Mutating a minibinder against sirohydrochlorin cobaltochelatase

The target is sirohydrochlorin cobaltochelatase from a BD1-7 clade bacterium.

Target sequence: MASESASDTSSVNTHVILLAHGSRDANWLDAFSDGLKQMQPLLASPASVAFMELASPSLQDVVTEQVNNNVERFYVIPMFFAAGKHLLEDIPAMIRDLEALHSGISIQLGDPIGKDLDFWTFLAHQIDNQWLPSMEAAAKKPDSAAA

Starting binder: GESEESRRRKAFARMLLAIMVHDKEALLEEREIYRRILAAADDKNSPAYKEAQETLDELEFQIPLMEKFIPILKQ

Backbone model:
Amino acid sequence: MASESASDTSSVNTHVILLAHGSRDANWLDAFSDGLKQMQPLLASPASVAFMELASPSLQDVVTEQVNNNVERFYVIPMFFAAGKHLLEDIPAMIRDLEALHSGISIQLGDPIGKDLDFWTFLAHQIDNQWLPSMEAAAKKPDSAAA
Amino acid sequence: GESEESRRRKAFARMLLAIMVHDKEALLEEREIYRRILAAADDKNSPAYKEAQETLDELEFQIPLMEKFIPILKQ
Repeated sequence: MASESASDTSSVNTHVILLAHGSRDANWLDAFSDGLKQMQPLLASPASVAFMELASPSLQDVVTEQVNNNVERFYVIPMFFAAGKHLLEDIPAMIRDLEALHSGISIQLGDPIGKDLDFWTFLAHQIDNQWLPSMEAAAKKPDSAAA
Repeated sequence: GESEESRRRKAFARMLLAIMVHDKEALLEEREIYRRILAAADDKNSPAYKEAQETLDELEFQIPLMEKFIPILKQ
């Protein structure tokens, strides 16, 4: 029978962090807080939004707060379509610093959303089948049927 | 009366738009950088050249999609 064995301790306290670049534009920031509000009921794990710059909370702010709530595992998802190689170096460095600051935590870095082929495939399907034909039919000539 | 699913779709579209508008300018600059790197390269068979070409191909695919998508998402 399992005691509190280390072999099966994966997961239950993982906190998801949606990491965005940041902005001084309140409407831009509200898009992420509203997006998280709608996304949280769909997630199995608690989640927060963090910003790399220009807005609170920072990644450090979220990690520090959740460490104080006894969270030991974090999964960071960069909300970028193309992070560029410069940005992809900055995030791993921030993670290393945070893991050094808070002994006993683990921060995993996911791929940016823009690297996910399944995401791009779904998006192309939505454009082709739902949005573009509807817009073109409304804007173009209904009477142009070749028949 | 807006449905919960419609409200959720609008929130995700708004978040997606925020990311695309922010990232597009950086992607345009990167595309120009890679175009210059590839135009100046002597060795088209090097791993560095192949990696740069793959990056440029991805940008040439993604940027036109973003340019089409941004006005749609603003609706």

All structures and binding effects here are computed predictions, not measurements.

Step 1. The starting binder, our first template, takes two mutations: arginine 14 to tyrosine and methionine 20 to phenylalanine. Arg14, in helix 1, forms a salt bridge with the target's Asp34, hydrogen bonds to its Asn27 backbone and touches its Asp30 and Ala31. Met20 rests on target Phe81. What is the predicted consequence for binding?

Result: Decline. It is large, and the variant finds no reliable placement. Losing a positive charge beside two aspartates may hurt, as may crowding Phe81.

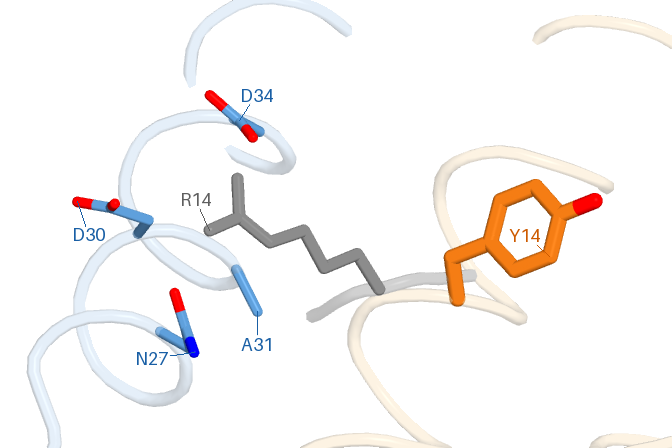
Arginine 14 to tyrosine near target Asn27, Asp30, Ala31 and Asp34, with the old side chain gray, the new one orange and target residues blue. These views use one predicted model apiece and draw its polar contacts as dashes; a bond that most other predictions lack is treated as absent in the text.

Step 2. Aspartate 23 to lysine is paired with leucine 73 to tyrosine. Asp23 hydrogen bonds to the target's Phe81 backbone, while Leu73, in helix 2, lies against its Trp131. Briefly, what is the forecast for binding?

Result: Severely impaired, with no trustworthy pose. Lysine cannot accept a hydrogen bond as aspartate does, and tyrosine may be too bulky beside Trp131.

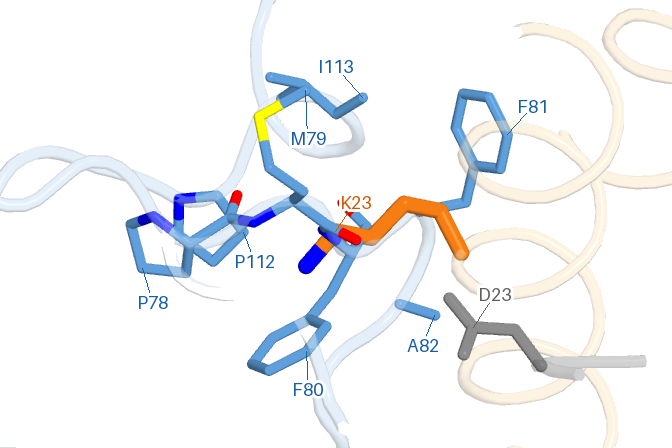
Aspartate 23 to lysine, laid onto the earlier pose, near target Phe80, Phe81 and Ala82.

Step 3. The mutations are isoleucine 19 to phenylalanine and phenylalanine 69 to tyrosine. Ile19 nestles among the target's Phe32, Met79, Phe80 and Phe81, and Phe69 meets its Leu123, Ile127 and Trp131. Is this variant predicted to bind more strongly than the template?

Result: No, far more weakly, and its position is uncertain. The ring may overfill the pocket, or the new hydroxyl may suit its greasy surroundings poorly.

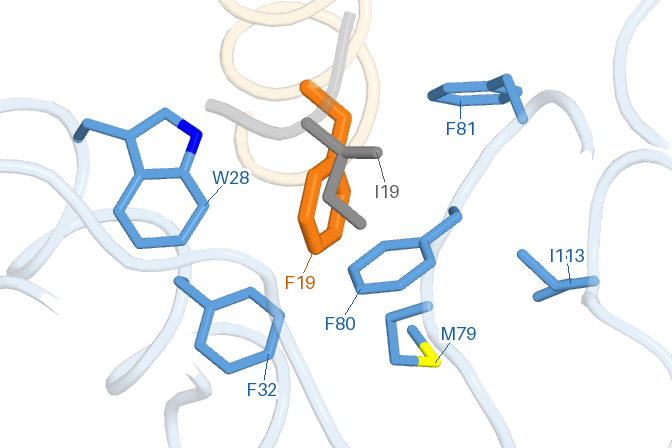
Isoleucine 19 to phenylalanine among target Phe32, Met79, Phe80 and Phe81.

Step 4. Arginine 14 to isoleucine, at the salt bridge to target Asp34, comes with glutamate 51 to isoleucine, where there is no steady target contact. Would you expect these to help the binder engage?

Result: No, they should hinder it. Ile14 only grazes target Ala31 and Ile51 stays clear, so the lost polar bonds are the likely cost.

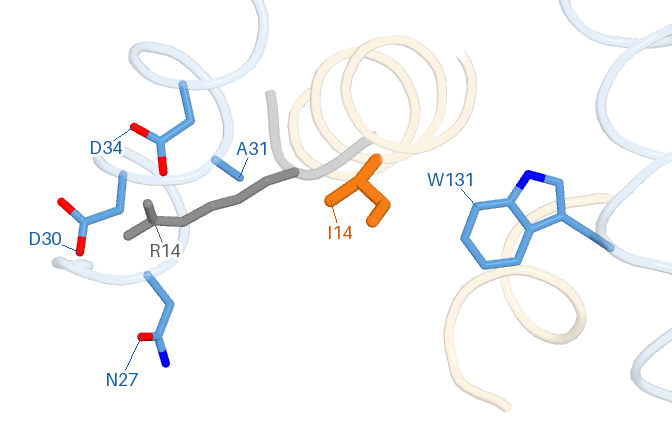
Arginine 14 to isoleucine near target Asn27, Asp30, Ala31 and Asp34.

Step 5. Methionine 20 to alanine accompanies glutamate 58 to arginine. Met20 touches target Phe81, and Glu58 has no lasting partner on the target. What verdict describes the computed effect?

Result: Improvement. Both mutations enter the template. Ala20 still touches Phe81, the binder's Phe69 replaces its Met66 against that ring, and its Asp23 reaches target Ala82. The smaller residue may let the binder settle closer, though Arg58 could contribute despite making no steady contact here.

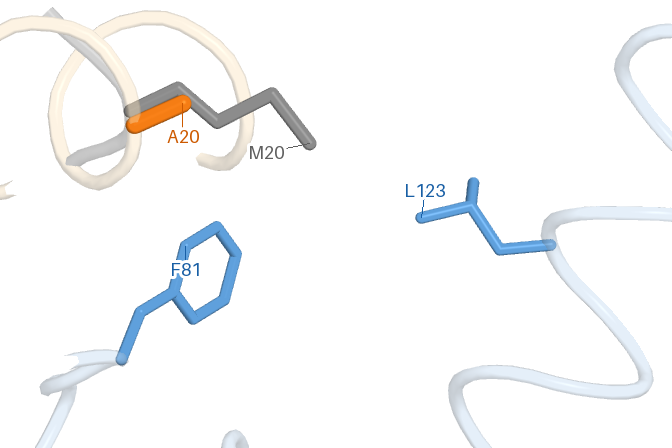
Methionine 20 to alanine near target Phe81 and Leu123.

Step 6. Next come arginine 8 to lysine and phenylalanine 69 to isoleucine. Arg8 hydrogen bonds to the target's Gln38 backbone and lies along its Gln38 and Leu42. Phe69 now spans target Phe81, Trp120, Leu123, Ile127 and Trp131. In short, what happens to modelled binding?

Result: It is impaired. Lys8 merely touches Gln38, and Ile69 loses all three aromatic neighbors, suggesting that a broad ring fills this patch better.

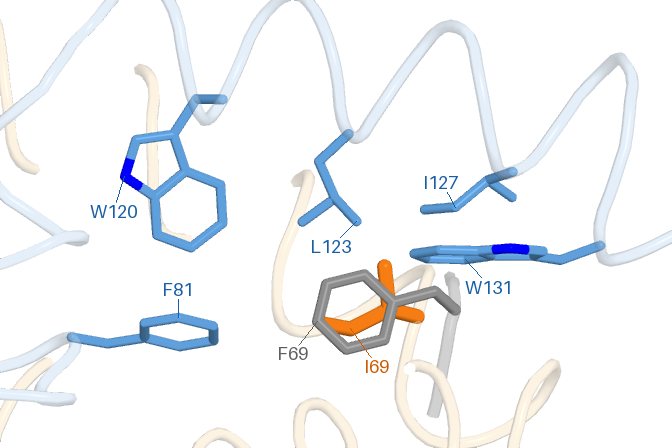
Phenylalanine 69 to isoleucine near target Phe81, Trp120, Leu123, Ile127 and Trp131.

Step 7. Arginine 8 to serine, at the contact with target Gln38 and Leu42, joins alanine 26 to valine. Ala26 just brushes target Ala82. Is a stronger binder predicted?

Result: No, a weaker one. Val26 sits against Ala82, but Ser8 loses both Leu42 and the hydrogen bond, probably because it is too short.

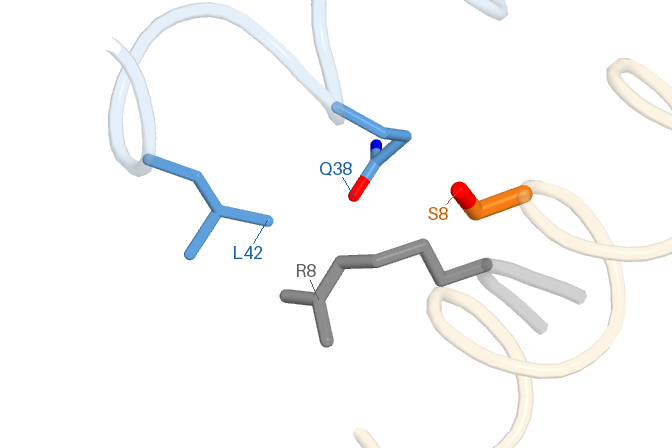
Arginine 8 to serine near target Gln38 and Leu42.

Step 8. Arginine 35 to lysine is combined with glutamine 62 to asparagine. Arg35 makes no steady target contact, whereas Gln62 hydrogen bonds to the target's Gly114 backbone and touches its Trp120. Would you expect this to aid engagement?

Result: Yes, it should help, and both mutations are carried forward. Asn62 keeps the same contacts, Lys35 makes none, and the binder's Glu30 gains a hydrogen bond to the target's Ala83 backbone. A shorter amide may cost less flexibility to hold in place, but the contacts do not show which mutation matters.

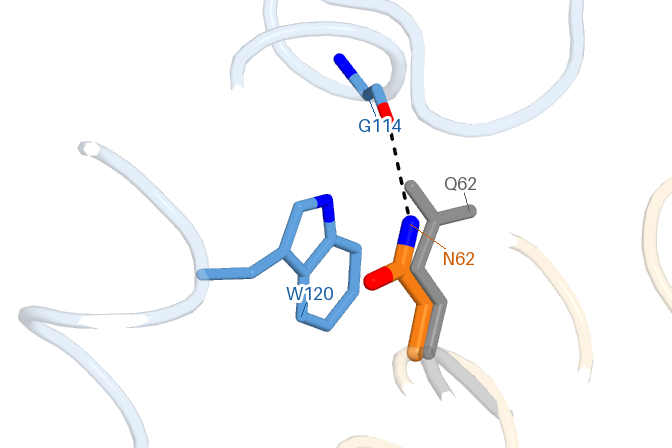
Glutamine 62 to asparagine beside target Gly114 and Trp120.

Step 9. Histidine 22 to leucine comes with alanine 26 to serine. His22 lies against the target's His21 and Trp28, and Ala26 grazes its Ala82. What is the predicted effect?

Result: Decline. The drop is steep, although Leu22 adds target Ser23 and Phe32, and Ser26 meets His21. The binder's Phe12 leaves target Phe119, Phe122 and Leu123 for Gln38, Met39 and Leu42, so local gains may disturb packing farther along helix 1.

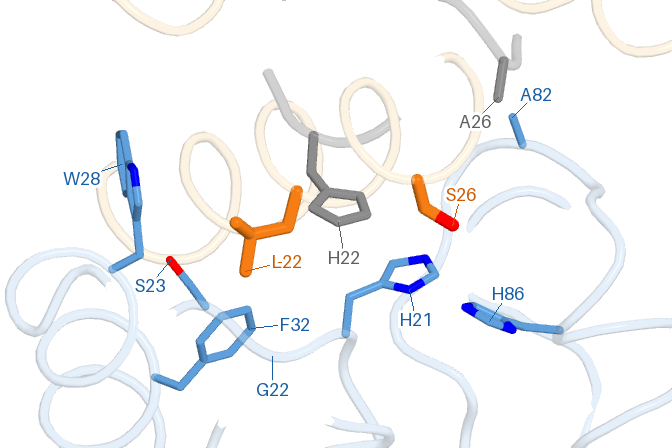
Histidine 22 to leucine and alanine 26 to serine near target His21, Ser23, Trp28, Phe32 and Ala82.

Step 10. The pair is alanine 11 to isoleucine and phenylalanine 12 to methionine. Ala11 touches the target's Asp34 and Gln38, and Phe12 sits against its Phe119, Phe122 and Leu123. Briefly, how does predicted binding respond?

Result: It suffers. Ile11 gains no partners, and Met12 turns to target Gly35, Gln38 and Met39. Giving up ring-to-ring packing is a plausible cause.

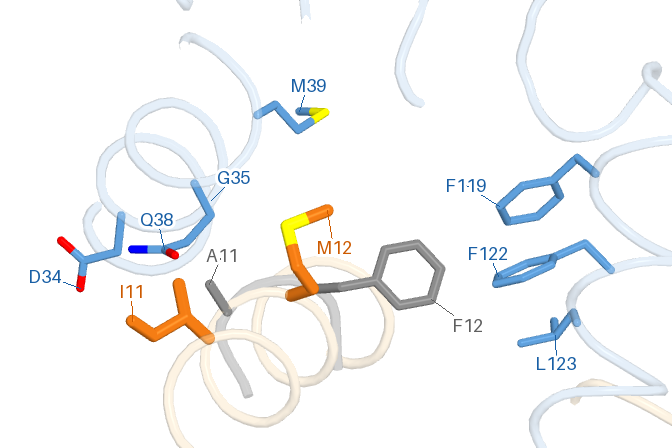
Phenylalanine 12 to methionine and alanine 11 to isoleucine near target Asp34, Gln38, Met39, Phe119 and Phe122.

Step 11. Glutamate 51 to aspartate and leucine 59 to aspartate both alter helix 2 residues without steady target contacts. Does the modelled variant bind more strongly than the template?

Result: No, much more weakly. Asp51 forms a salt bridge with target Lys85, but the binder shifts and its Phe12 leaves target Phe119 and Phe122. Asp59 stays off the target, and its charge may unsettle the binder's own helix packing.

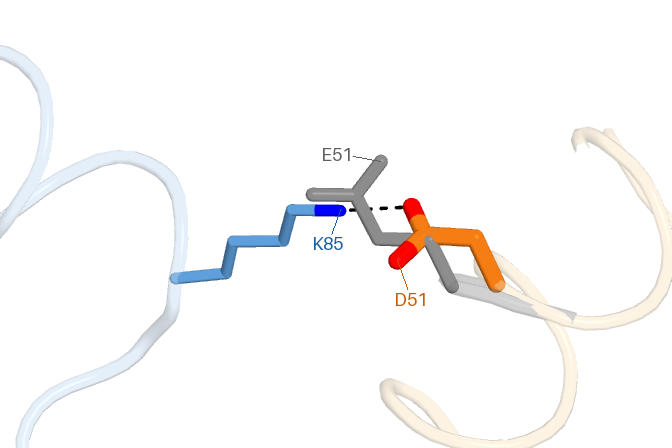
Glutamate 51 to aspartate near target Lys85, with the old binder laid onto the new pose.

Step 12. Histidine 22 to leucine, beside target His21 and Trp28, is now paired with isoleucine 33 to glutamate, which lies outside the interface. Would you expect better engagement?

Result: No, it should be hindered. Glu33 stays clear while Leu22 meets target Gly22, Ser23, Trp28 and Phe32. The binder moves and its Phe12 again leaves the aromatic patch, which casts suspicion on Leu22.

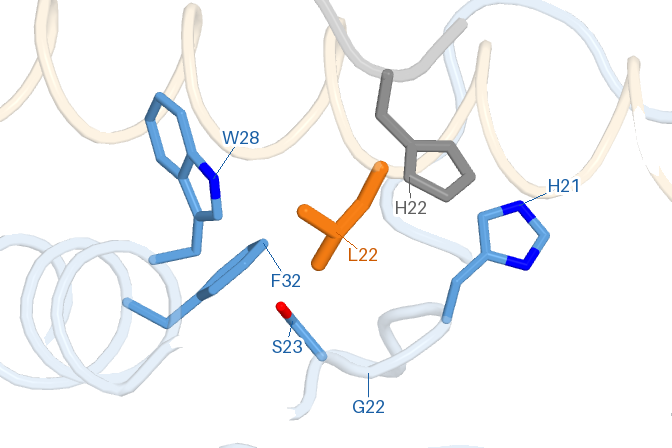
Histidine 22 to leucine near target His21, Gly22, Ser23, Trp28 and Phe32.

Step 13. Arginine 8 to glutamine accompanies methionine 15 to leucine. Arg8 engages the target's Gln38 and Leu42, and Met15 its Phe32 and Met79. Which verdict sums up the computed change in binding?

Result: None. The template stays. Gln8 preserves arginine's contacts, hydrogen bond included, so charge seems dispensable there. Leu15 loses Met79, while the binder's Arg14 gains a salt bridge with target Asp30.

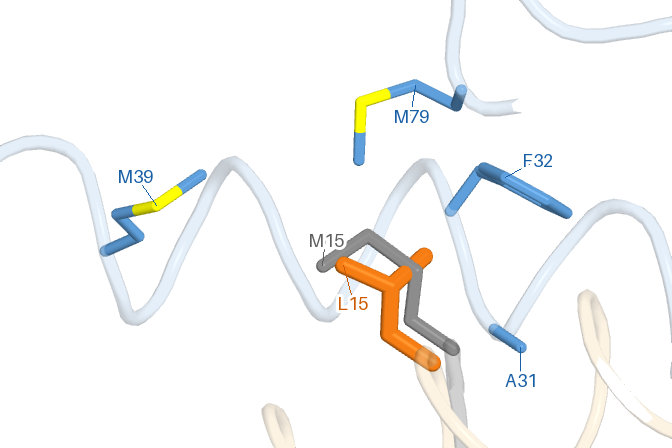
Methionine 15 to leucine near target Phe32 and Met79.

Step 14. Phenylalanine 12 to methionine is combined with histidine 22 to leucine. The old rings touch target Phe119, Phe122 and Leu123, and target His21 and Trp28, respectively. In brief, what is the outlook for binding?

Result: Heavily impaired, by prediction. Leu22 adds target Ser23 and Phe32, but Met12 holds no steady contact and the binder's Ala18 loses its backbone hydrogen bond to Trp28. Helix 1 probably loses its seating at both sites.

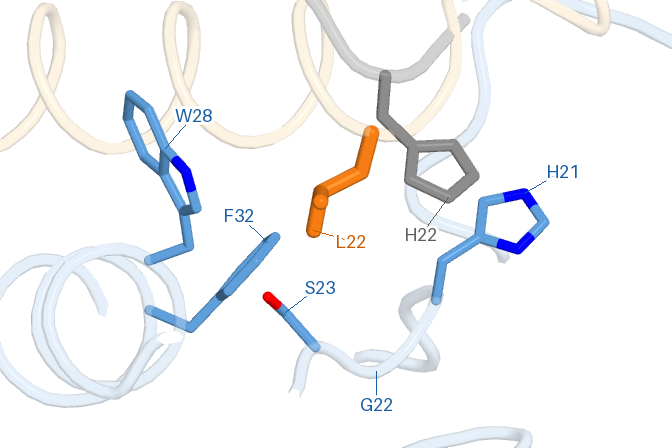
Histidine 22 to leucine beside target His21, Ser23, Trp28 and Phe32.

Step 15. Phenylalanine 12 to tryptophan, at the patch around target Phe119, comes with methionine 66 to leucine. Met66 touches target Trp120. Is stronger binding predicted?

Result: No, weaker. Leu66 keeps Trp120 and adds target Phe81, but Trp12 only skims target Gly35, Gln38, Met39 and Leu42. The larger ring apparently does not fit where phenylalanine does.

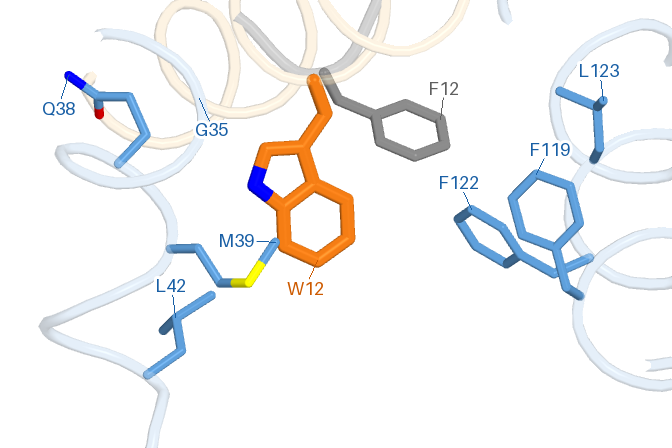
Phenylalanine 12 to tryptophan near target Gln38, Met39, Leu42, Phe119 and Phe122.

Step 16. Isoleucine 19 to phenylalanine, in the pocket by target Phe32 and Met79, joins lysine 68 to glutamine. Lys68 leans on target Ile127. Would you expect these to help?

Result: No, they should hinder engagement greatly, and no dependable pose emerges. Phe19 is shared with step 3, making an overfilled pocket the likelier explanation.

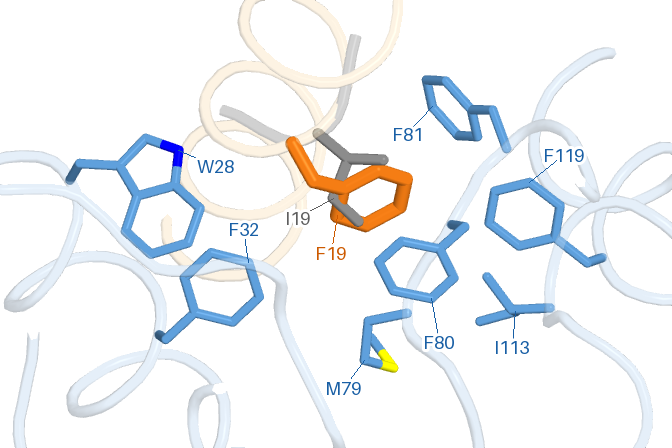
Isoleucine 19 to phenylalanine near target Phe32, Met79, Phe80 and Phe81.

Step 17. Isoleucine 19 to alanine is paired with histidine 22 to phenylalanine. Ile19 touches the target's Phe32, Met79, Phe80 and Phe81, and His22 its His21 and Trp28. What is the modelled consequence?

Result: Decline. The loss is large. Phe22 keeps histidine's partners, but Ala19 no longer reaches Phe80, and the binder's Phe12 slips off target Phe119 and Leu123. An underfilled pocket may be responsible, though Phe22 could share the blame.

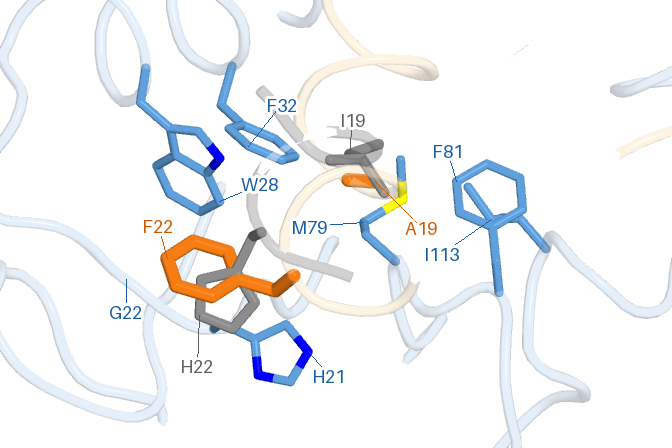
Isoleucine 19 to alanine and histidine 22 to phenylalanine near target His21, Trp28, Phe32, Met79 and Phe81.

Step 18. Isoleucine 19 to lysine, in that same pocket, comes with phenylalanine 61 to glutamate. Phe61 rests on target Trp120. Briefly, what is predicted for binding?

Result: It is badly impaired, with no credible placement. Both mutations put charges against hydrophobic surfaces, where shedding water is probably costly.

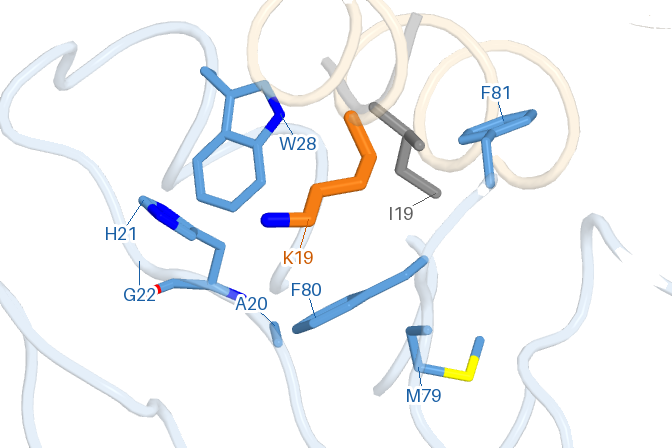
Isoleucine 19 to lysine near target Trp28, Met79, Phe80 and Phe81.

The best design is the template from step 8, carrying methionine 20 to alanine, arginine 35 to lysine, glutamate 58 to arginine and glutamine 62 to asparagine. It is predicted to bind far better than the start, with a confidently modelled interface in which Arg58 touches target Lys115.

Final binder: GESEESRRRKAFARMLLAIAVHDKEALLEEREIYKRILAAADDKNSPAYKEAQETLDRLEFNIPLMEKFIPILKQ

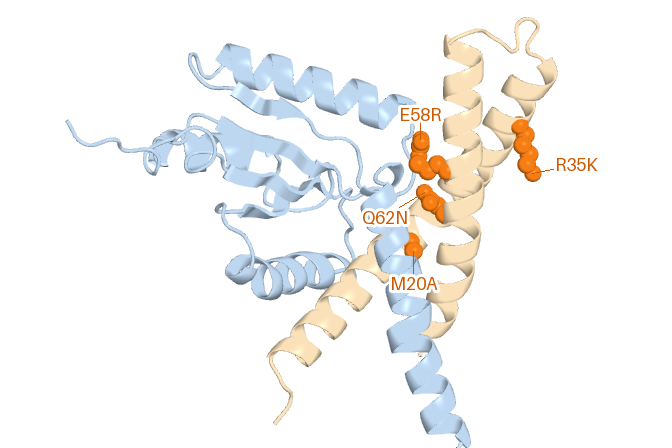
The final complex, with the target pale blue, the binder pale orange and side chains that differ from the start as orange spheres.

The predictions favor a closely fitted hydrophobic core, although paired mutations leave each residue's share uncertain. On binder helix 1, they favor Ile19 in the pocket of target Phe32, Met79, Phe80 and Phe81, Phe12 against target Phe119 and Phe122, and a small residue at 20 beside Phe81. On helix 2, Phe61 and Phe69 cover the target's surface around Trp120 and Trp131.

Around that core, the favored binder residues are polar: arginine or glutamine at 8 for the target's Gln38 backbone, Arg14 near its aspartates, His22 beside its Trp28, Asp23 at its Phe81 loop and Asn62 at its Gly114 backbone. The predictions argue against resizing or charging position 19, replacing Phe12, putting leucine at 22, and chasing new contacts that move helix 1 out of place.